The target is the ribonuclease P protein component from a Bacteroidales bacterium.

Target sequence: MDFGFPKHEKVCFKKDIDALLESGDVVFRYPLRVLYRNNTGSECHRALFTVPKKSFKRAVVRNLLKRRMREAYRHLKHLLGGEPFCDLMFIYVAKEIKDYGSIFSKMGEILVKIAGSGTKGNDLPAADAAEVL

Starting antibody Fv, numbered sequentially along each chain: VH: DVQLQESGPSLVKPSQTLSLTCSVTGDSISDGFWSWIRKFPGNRLEYMGFVLNDERPGYNPSLKSRISITRDTSKNQYYLDLNSVTTEDTATYYCANLDLDYWGQGTLVTVSA VL: DIVLTQSPATLSVTPGNSVSLSCRASQSISDDLHWYQQKSHESPRLLIKYASTRVSGIPSRFSGSGSGTDFTLSINSVETEDFGMYFCQQSKKTLKTFGGGTKLEIK

The two are predicted to dock like this:
Amino acid sequence: MDFGFPKHEKVCFKKDIDALLESGDVVFRYPLRVLYRNNTGSECHRALFTVPKKSFKRAVVRNLLKRRMREAYRHLKHLLGGEPFCDLMFIYVAKEIKDYGSIFSKMGEILVKIAGSGTKGNDLPAADAAEVL
Amino acid sequence: DVQLQESGPSLVKPSQTLSLTCSVTGDSISDGFWSWIRKFPGNRLEYMGFVLNDERPGYNPSLKSRISITRDTSKNQYYLDLNSVTTEDTATYYCANLDLDYWGQGTLVTVSA
Amino acid sequence: DIVLTQSPATLSVTPGNSVSLSCRASQSISDDLHWYQQKSHESPRLLIKYASTRVSGIPSRFSGSGSGTDFTLSINSVETEDFGMYFCQQSKKTLKTFGGGTKLEIK
Repeated sequence: MDFGFPKHEKVCFKKDIDALLESGDVVFRYPLRVLYRNNTGSECHRALFTVPKKSFKRAVVRNLLKRRMREAYRHLKHLLGGEPFCDLMFIYVAKEIKDYGSIFSKMGEILVKIAGSGTKGNDLPAADAAEVL
Repeated sequence: DVQLQESGPSLVKPSQTLSLTCSVTGDSISDGFWSWIRKFPGNRLEYMGFVLNDERPGYNPSLKSRISITRDTSKNQYYLDLNSVTTEDTATYYCANLDLDYWGQGTLVTVSA
Repeated sequence: DIVLTQSPATLSVTPGNSVSLSCRASQSISDDLHWYQQKSHESPRLLIKYASTRVSGIPSRFSGSGSGTDFTLSINSVETEDFGMYFCQQSKKTLKTFGGGTKLEIK
């Protein structure tokens, strides 16, 4: 399994982030809130990780929490499977610094739930992707 | 322990901007996610939007051209601005957290000439 | 938008009897459905989260069930303080929506 997190698997355009905020689906497992939506223009899942600056004023803490989320995602992203590919925004919501093990566990629960929402024996064609036109 | 309180005008004229403040006590708004909801005459509830802990907002598309949700962490307050109001914006306005388990008491705003 | 349809619109009940309130979603929302009570001149009060999890401090006579598109709030042995409006609300999408409500009133 490939556990990398290369640049093309990152959500970086404002329009894609705005779409997550305005029309995304939500999964919440404390300490993580995840917004996600199908992406029709990508050949892979893409992720963004956020830690609030005003809640964690020290950059070393924010980078630690972002790294823990990215590491968990890298190891667990295979749970999403293939199509439909999605964009995901991971939001850290706890006031305290959660350890890697708890973040890893909740990430796993979230990714399984997301994968289940798109795979329930659908026999609909990719016509849903054509609506984006 | 967490309390939210709406404040602002009870009467606004059409075409003006409706501006409301939510004051939060018992917790810091910098750690939370905060919402505005309104209830129309006839008991219809409408979710208006939210602001995240990194200050990114998400808005109801029906309001997107007219709405702004912002916060001021130094005052422990967040705000609703709704531009170009009409009589159809008459409602009770509530502030709440994102998950809607803590609500303010609500404030009735009437839009009338 | 996810439309939530509550039925019945009004439910008249004698205290001591049990009732069930229905909420139907226009698409599957898994268990991302929540139930609120709102009495006159009060804010909504969260009763049940995630279809079936009763919030701390809510009486055990309240229970929720369902998954996907069909959800039920049950009130066993209705008490006089239970009369008022009941709303369902979905959190499957960032754009949260509410049902039209069920008014529970004394028969």

Nothing here has been tested at the bench, so all structures and effects on binding are computed predictions.

VH Leu98, in CDR-H3, rests against the target's Arg33. What happens with VH L98S?

Result: The variant ranks far worse than the starting design, which is kept. No reliable pose emerges, so its contacts cannot be read. Serine is small and polar, and the loop may need leucine's nonpolar bulk, either against Arg33 or to hold its own shape.

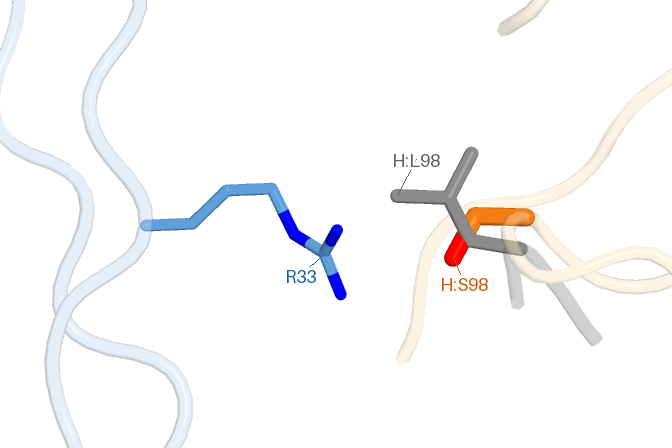
The VH L98S site with target Arg33, in a scheme where old side chains are gray, new ones orange and target residues blue. Throughout, dashed lines are the polar contacts of just the one model drawn; the text counts only contacts that most of the models share.

VL Lys92, in CDR-L3, lies against the target's Asp25 and forms a salt bridge with it. It also hydrogen-bonds to target Tyr36 and, backbone to backbone, to Val26. How does VL K92R compare?

Result: The ranking hardly moves, and lysine stays. Arginine keeps the packing and hydrogen bonds but loses the salt bridge, while VH Phe33 slips off target Arg33. Either long, basic side chain seems to serve, which suggests that this salt bridge is dispensable.

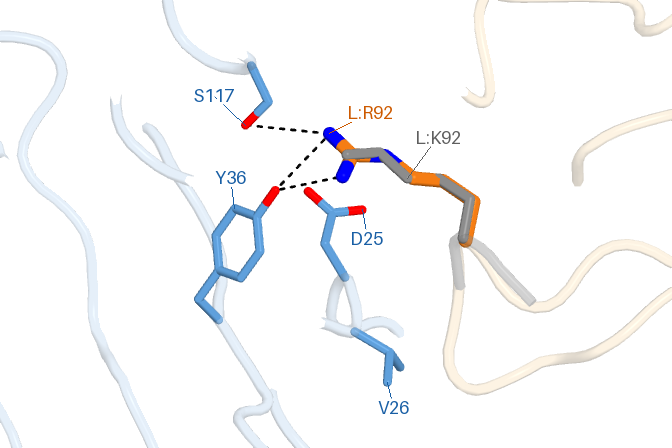
VL K92R beside target Asp25, Val26, Tyr36 and Ser117.

VH Leu52, in CDR-H2, sits on the target's nonpolar Leu21 and Ile91. What does VH L52F do?

Result: The edit is predicted to stabilize the complex, and the variant becomes the best design so far. Phe52 touches target Leu21 and Met89. CDR-H1 also resettles: VH Asp27 switches its salt bridge from target Lys95 to Lys54, VH Ser28 engages Lys54, and VH Asp31 lets go of Ser55 and Lys95. The larger ring probably covers the hydrophobic patch more fully, though the rearranged loop may contribute.

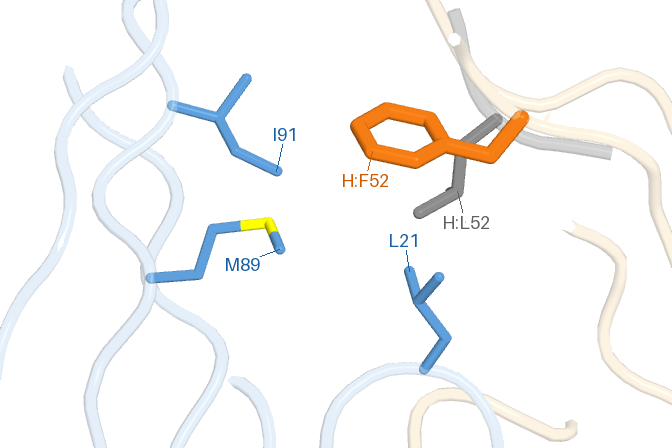
VH L52F with target Leu21, Met89 and Ile91, the old binder superimposed on the new pose.

VH Arg56, also in CDR-H2, lies along the target's Ile17 and Leu21 and forms a salt bridge with Asp18, close to the like charge of Lys14. How does VH R56W fare?

Result: It ranks far worse than the best design so far, so arginine is retained. Trp56 keeps Ile17 and Leu21 and reaches target Leu48, Thr50 and Met89. However, the Asp18 salt bridge is gone, and VH Ser28 and Asp31 lose hydrogen bonds to target Lys54. A rigid, uncharged ring may suit this partly polar spot poorly and unsettle CDR-H1, however much surface it touches.

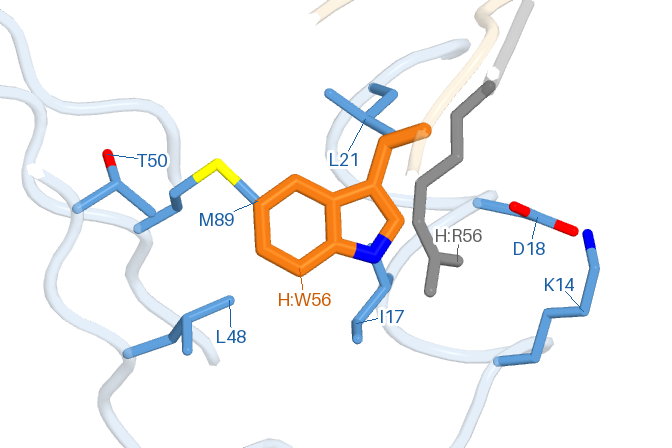
VH R56W among target Lys14, Ile17, Asp18, Leu21, Leu48, Thr50 and Met89.

VL Thr94, in CDR-L3, touches the target's Val26 and makes a backbone hydrogen bond with Gly24. What follows from VL T94V?

Result: This variant ranks better, and valine is carried forward. Val94 preserves the Gly24 bond and nestles against target Leu21 and Leu35. Valine has nearly the shape of threonine, with a methyl in place of the hydroxyl, so the likely benefit is a better match to nonpolar surroundings at the same size.

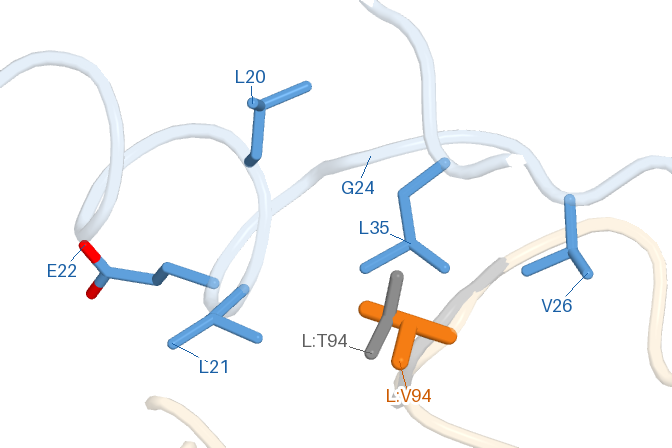
VL T94V with target Leu20, Leu21, Glu22, Gly24, Val26 and Leu35.

VH Ser30, in CDR-H1, only grazes the target's Lys54, and VH Leu100, in CDR-H3, has no lasting contact with the target. What happens when VH S30E and VH L100E are made together?

Result: The pair is predicted to stabilize the complex, and both edits enter the best design so far. Glu30 lies against target Lys53, while Glu100 just brushes Lys95. VH Asp99 gains packing with target Arg33, as does VL Val94 with Val26. Added negative charge plausibly suits this lysine-rich surface, but neither glutamate forms a salt bridge, and neither can be credited alone.

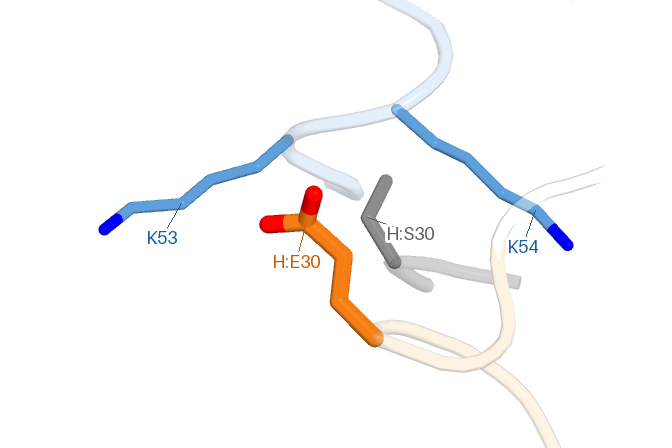
VH S30E next to target Lys53 and Lys54.

VH Glu30 now leans on the target's Lys53. What is the effect of VH E30Y?

Result: The variant ranks about level with the best design so far, and glutamate remains. Tyr30 both touches Lys53 and hydrogen-bonds to it, while VH Asp31 loses its backbone hydrogen bond to target Lys54. The gain and loss may cancel, and a negative charge appears unnecessary here.

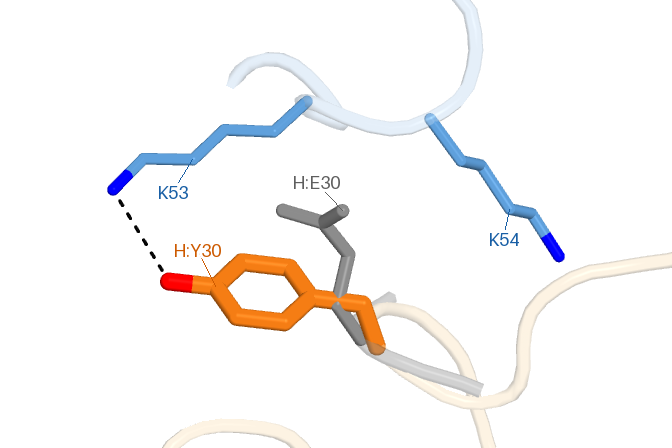
VH E30Y alongside target Lys53 and Lys54.

Starting again from VH Glu30 and its contact with target Lys53, how does VH E30I compare?

Result: There is no clear change, so Glu30 is kept. Ile30 contacts both Lys53 and Lys54, and VH Asp27 and Asp31 gain packing on these lysines, although Asp31 again loses its backbone bond. Acidic, aromatic and aliphatic side chains all rank alike, perhaps because each can rest on a lysine's hydrocarbon stem.

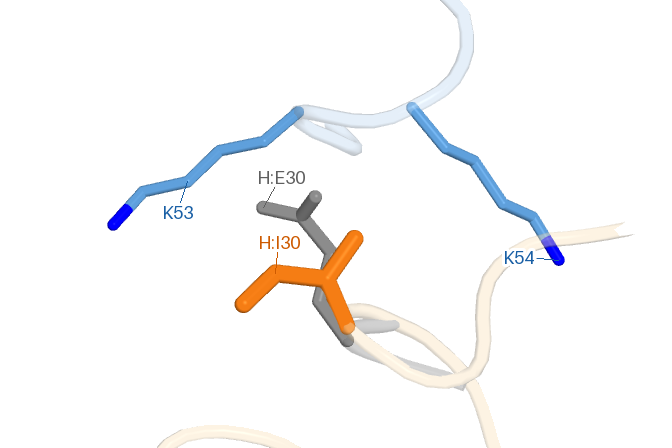
VH E30I alongside target Lys53 and Lys54.

VH Glu100 is at the fringe of the target's Lys95. VL Val94 fits among target Leu21, Gly24, Val26 and Leu35, with its backbone bond to Gly24. What do VH E100Q and VL V94L do together?

Result: They are predicted to destabilize the complex greatly, and neither is adopted. Gln100 makes no consistent contact. Leu94 still touches the three nonpolar side chains but loses Gly24, hydrogen bond included, and the salt bridge from VH framework Lys64 to target Glu22 disappears. Leucine may be too long to let the backbones meet, but the lost charge at VH position 100 could also matter.

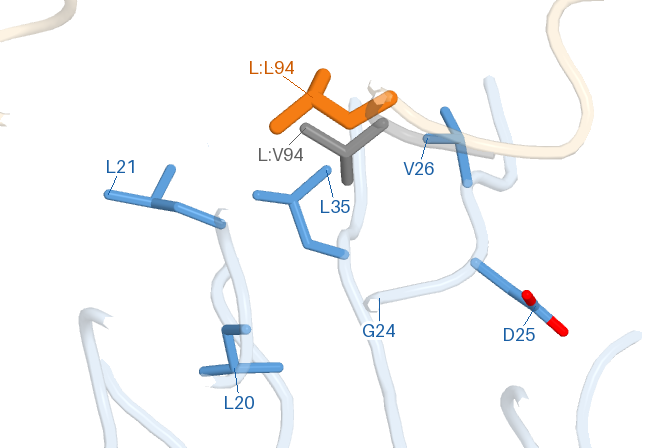
VL V94L with target Leu20, Leu21, Gly24, Asp25, Val26 and Leu35.

VH Phe33, in CDR-H1, covers the target's Leu21 and Ile91, while VH Glu100 skims Lys95. How does the combination of VH F33L and VH E100M fare?

Result: The variant ranks far worse and is set aside. Neither new residue holds a contact with the target, and the pose shifts. A few contacts form elsewhere, but VH Ser28 and Asp31 lose their backbone hydrogen bonds to target Lys54. Leucine may be too short to stand in for the ring. Yet this variant also removes Glu100, so the cause cannot be assigned to one edit.

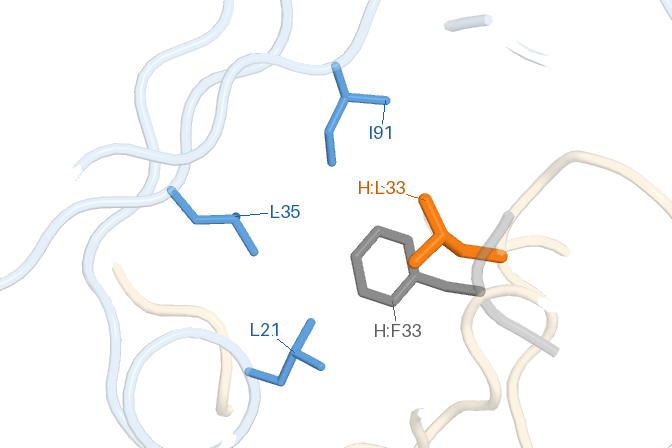
VH F33L with target Leu21, Leu35 and Ile91.

VH Pro57, in CDR-H2, makes only glancing contact with the target's Leu21. What does VH P57Y change?

Result: The ranking is essentially unchanged, and proline stays. Tyr57 likewise only grazes Leu21, so the ring apparently finds little to grip. Elsewhere, VH Phe33 leaves Leu21 and VH Arg56 loses its salt bridge to target Asp18, while VH Asp31 picks up Lys53. The contacts do not explain why those losses cost so little.

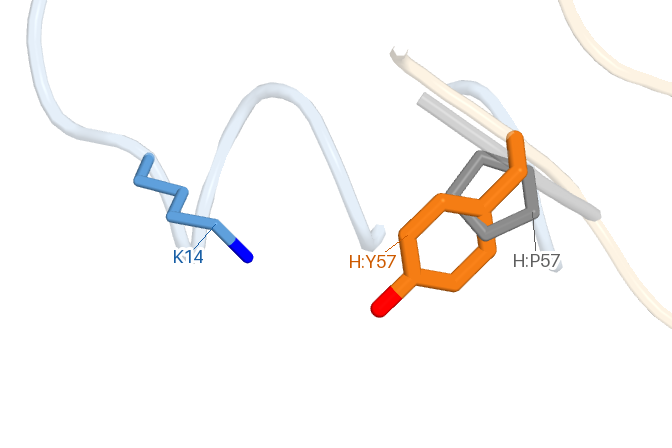
VH P57Y with target Lys14.

VL Tyr50, in CDR-L2, lies against the target's Phe28. What comes of VL Y50W?

Result: The two rank about equally, so tyrosine is retained. Trp50 touches the same Phe28 and nothing new. Either aromatic ring seems sufficient for this contact.

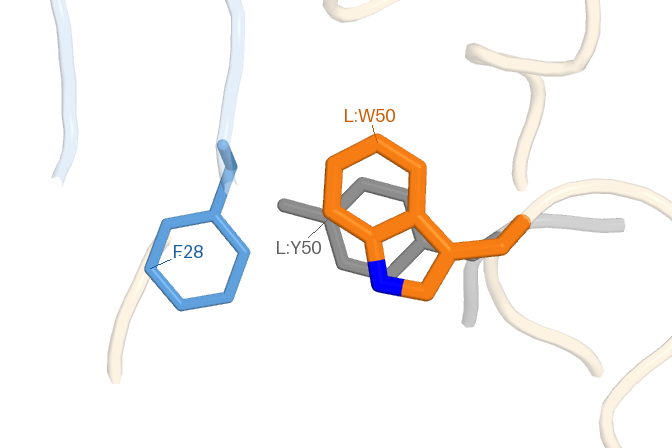
VL Y50W against target Phe28.

VH Arg56 still spans the target's Ile17 and Leu21 and pairs with Asp18, near Lys14. How does VH R56K compare?

Result: Predicted stability is much the same, and arginine stays. Lys56 touches Asp18 without a salt bridge, and neighboring VH Glu55 takes over the packing on Ile17 and Leu21. Since lysine is tolerated and tryptophan is not, a flexible, positive side chain probably matters more than the salt bridge itself.

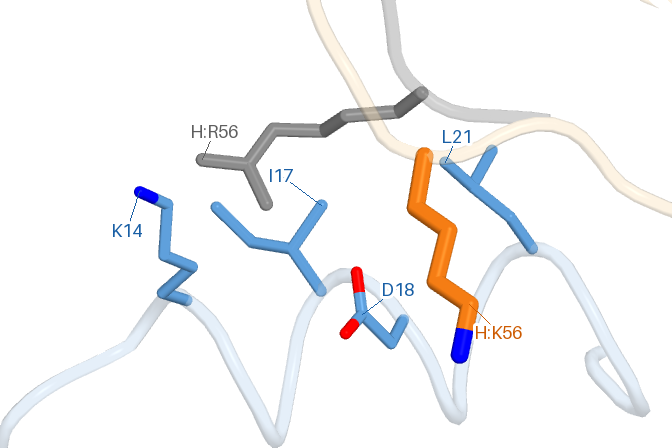
VH R56K with target Lys14, Ile17, Asp18 and Leu21.

VH Asp27, in CDR-H1, forms a salt bridge with the target's Lys54, and VH Phe50, in CDR-H2, presses on Leu21. What happens with VH D27R plus VH F50Y?

Result: This variant ranks far worse, and both edits are dropped. Its pose is too uncertain to give contacts. Arg27 could be repelled by Lys54, and Tyr50 could push a hydroxyl into a nonpolar contact, but either or both may be responsible.

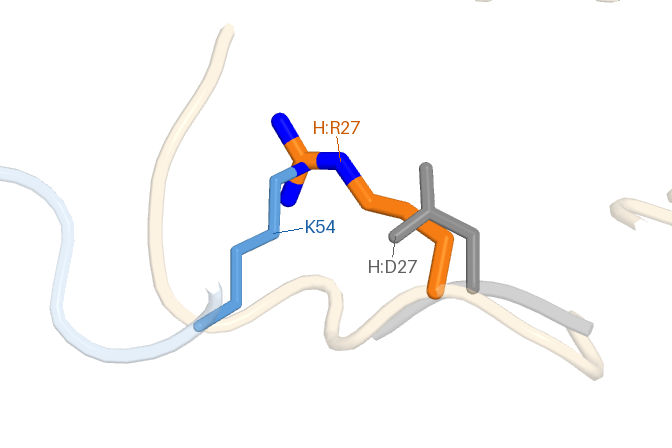
VH D27R near target Lys54, with the variant superimposed on the earlier design's pose.

The best design overall carries VH S30E, L52F and L100E together with VL T94V. It ranks far better than the start, and its interface is modelled with confidence.

Final sequence: VH: DVQLQESGPSLVKPSQTLSLTCSVTGDSIEDGFWSWIRKFPGNRLEYMGFVFNDERPGYNPSLKSRISITRDTSKNQYYLDLNSVTTEDTATYYCANLDEDYWGQGTLVTVSA VL: DIVLTQSPATLSVTPGNSVSLSCRASQSISDDLHWYQQKSHESPRLLIKYASTRVSGIPSRFSGSGSGTDFTLSINSVETEDFGMYFCQQSKKVLKTFGGGTKLEIK

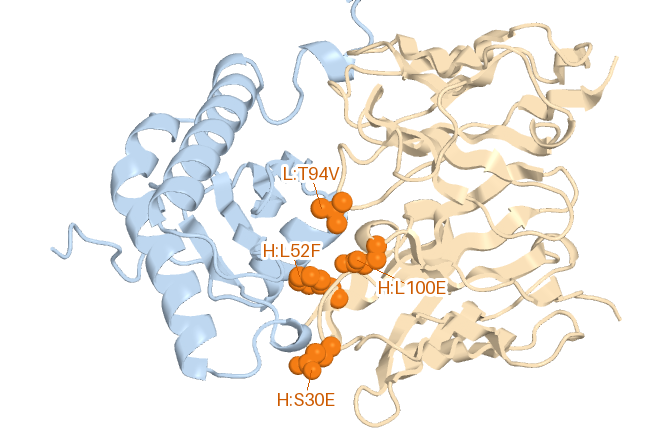
The whole final complex, with the target pale blue, the binder pale orange and side chains that differ from the start shown as orange spheres.

The predictions favor a binder that covers the hydrophobic patch around the target's Leu21 with well-fitted nonpolar side chains. Phenylalanines at VH 33, 50 and 52 all meet Leu21 and between them reach Met89 and Ile91. A compact valine at VL 94 fits by Val26 and Leu35 while its backbone bonds to Gly24. Phe52 and Val94 are the gains traced to single edits.

Around that patch, the predictions favor complementary charge. VH Asp27 and Asp99 pair with target Lys54 and Arg33, and basic side chains at VH 56 and 64 and VL 92 and 93 face target Asp18, Glu22 and Asp25. VH Glu100 is worth keeping, although its role is never isolated. VH 30 and 57 tolerate quite different side chains, and VL 50 accepts tyrosine or tryptophan against target Phe28.

The single edits to avoid are serine at VH 98 and tryptophan at VH 56. Leucine at VL 94 or VH 33, glutamine or methionine at VH 100, arginine at VH 27 and tyrosine at VH 50 are also suspect, though each ranks poorly only as part of a pair.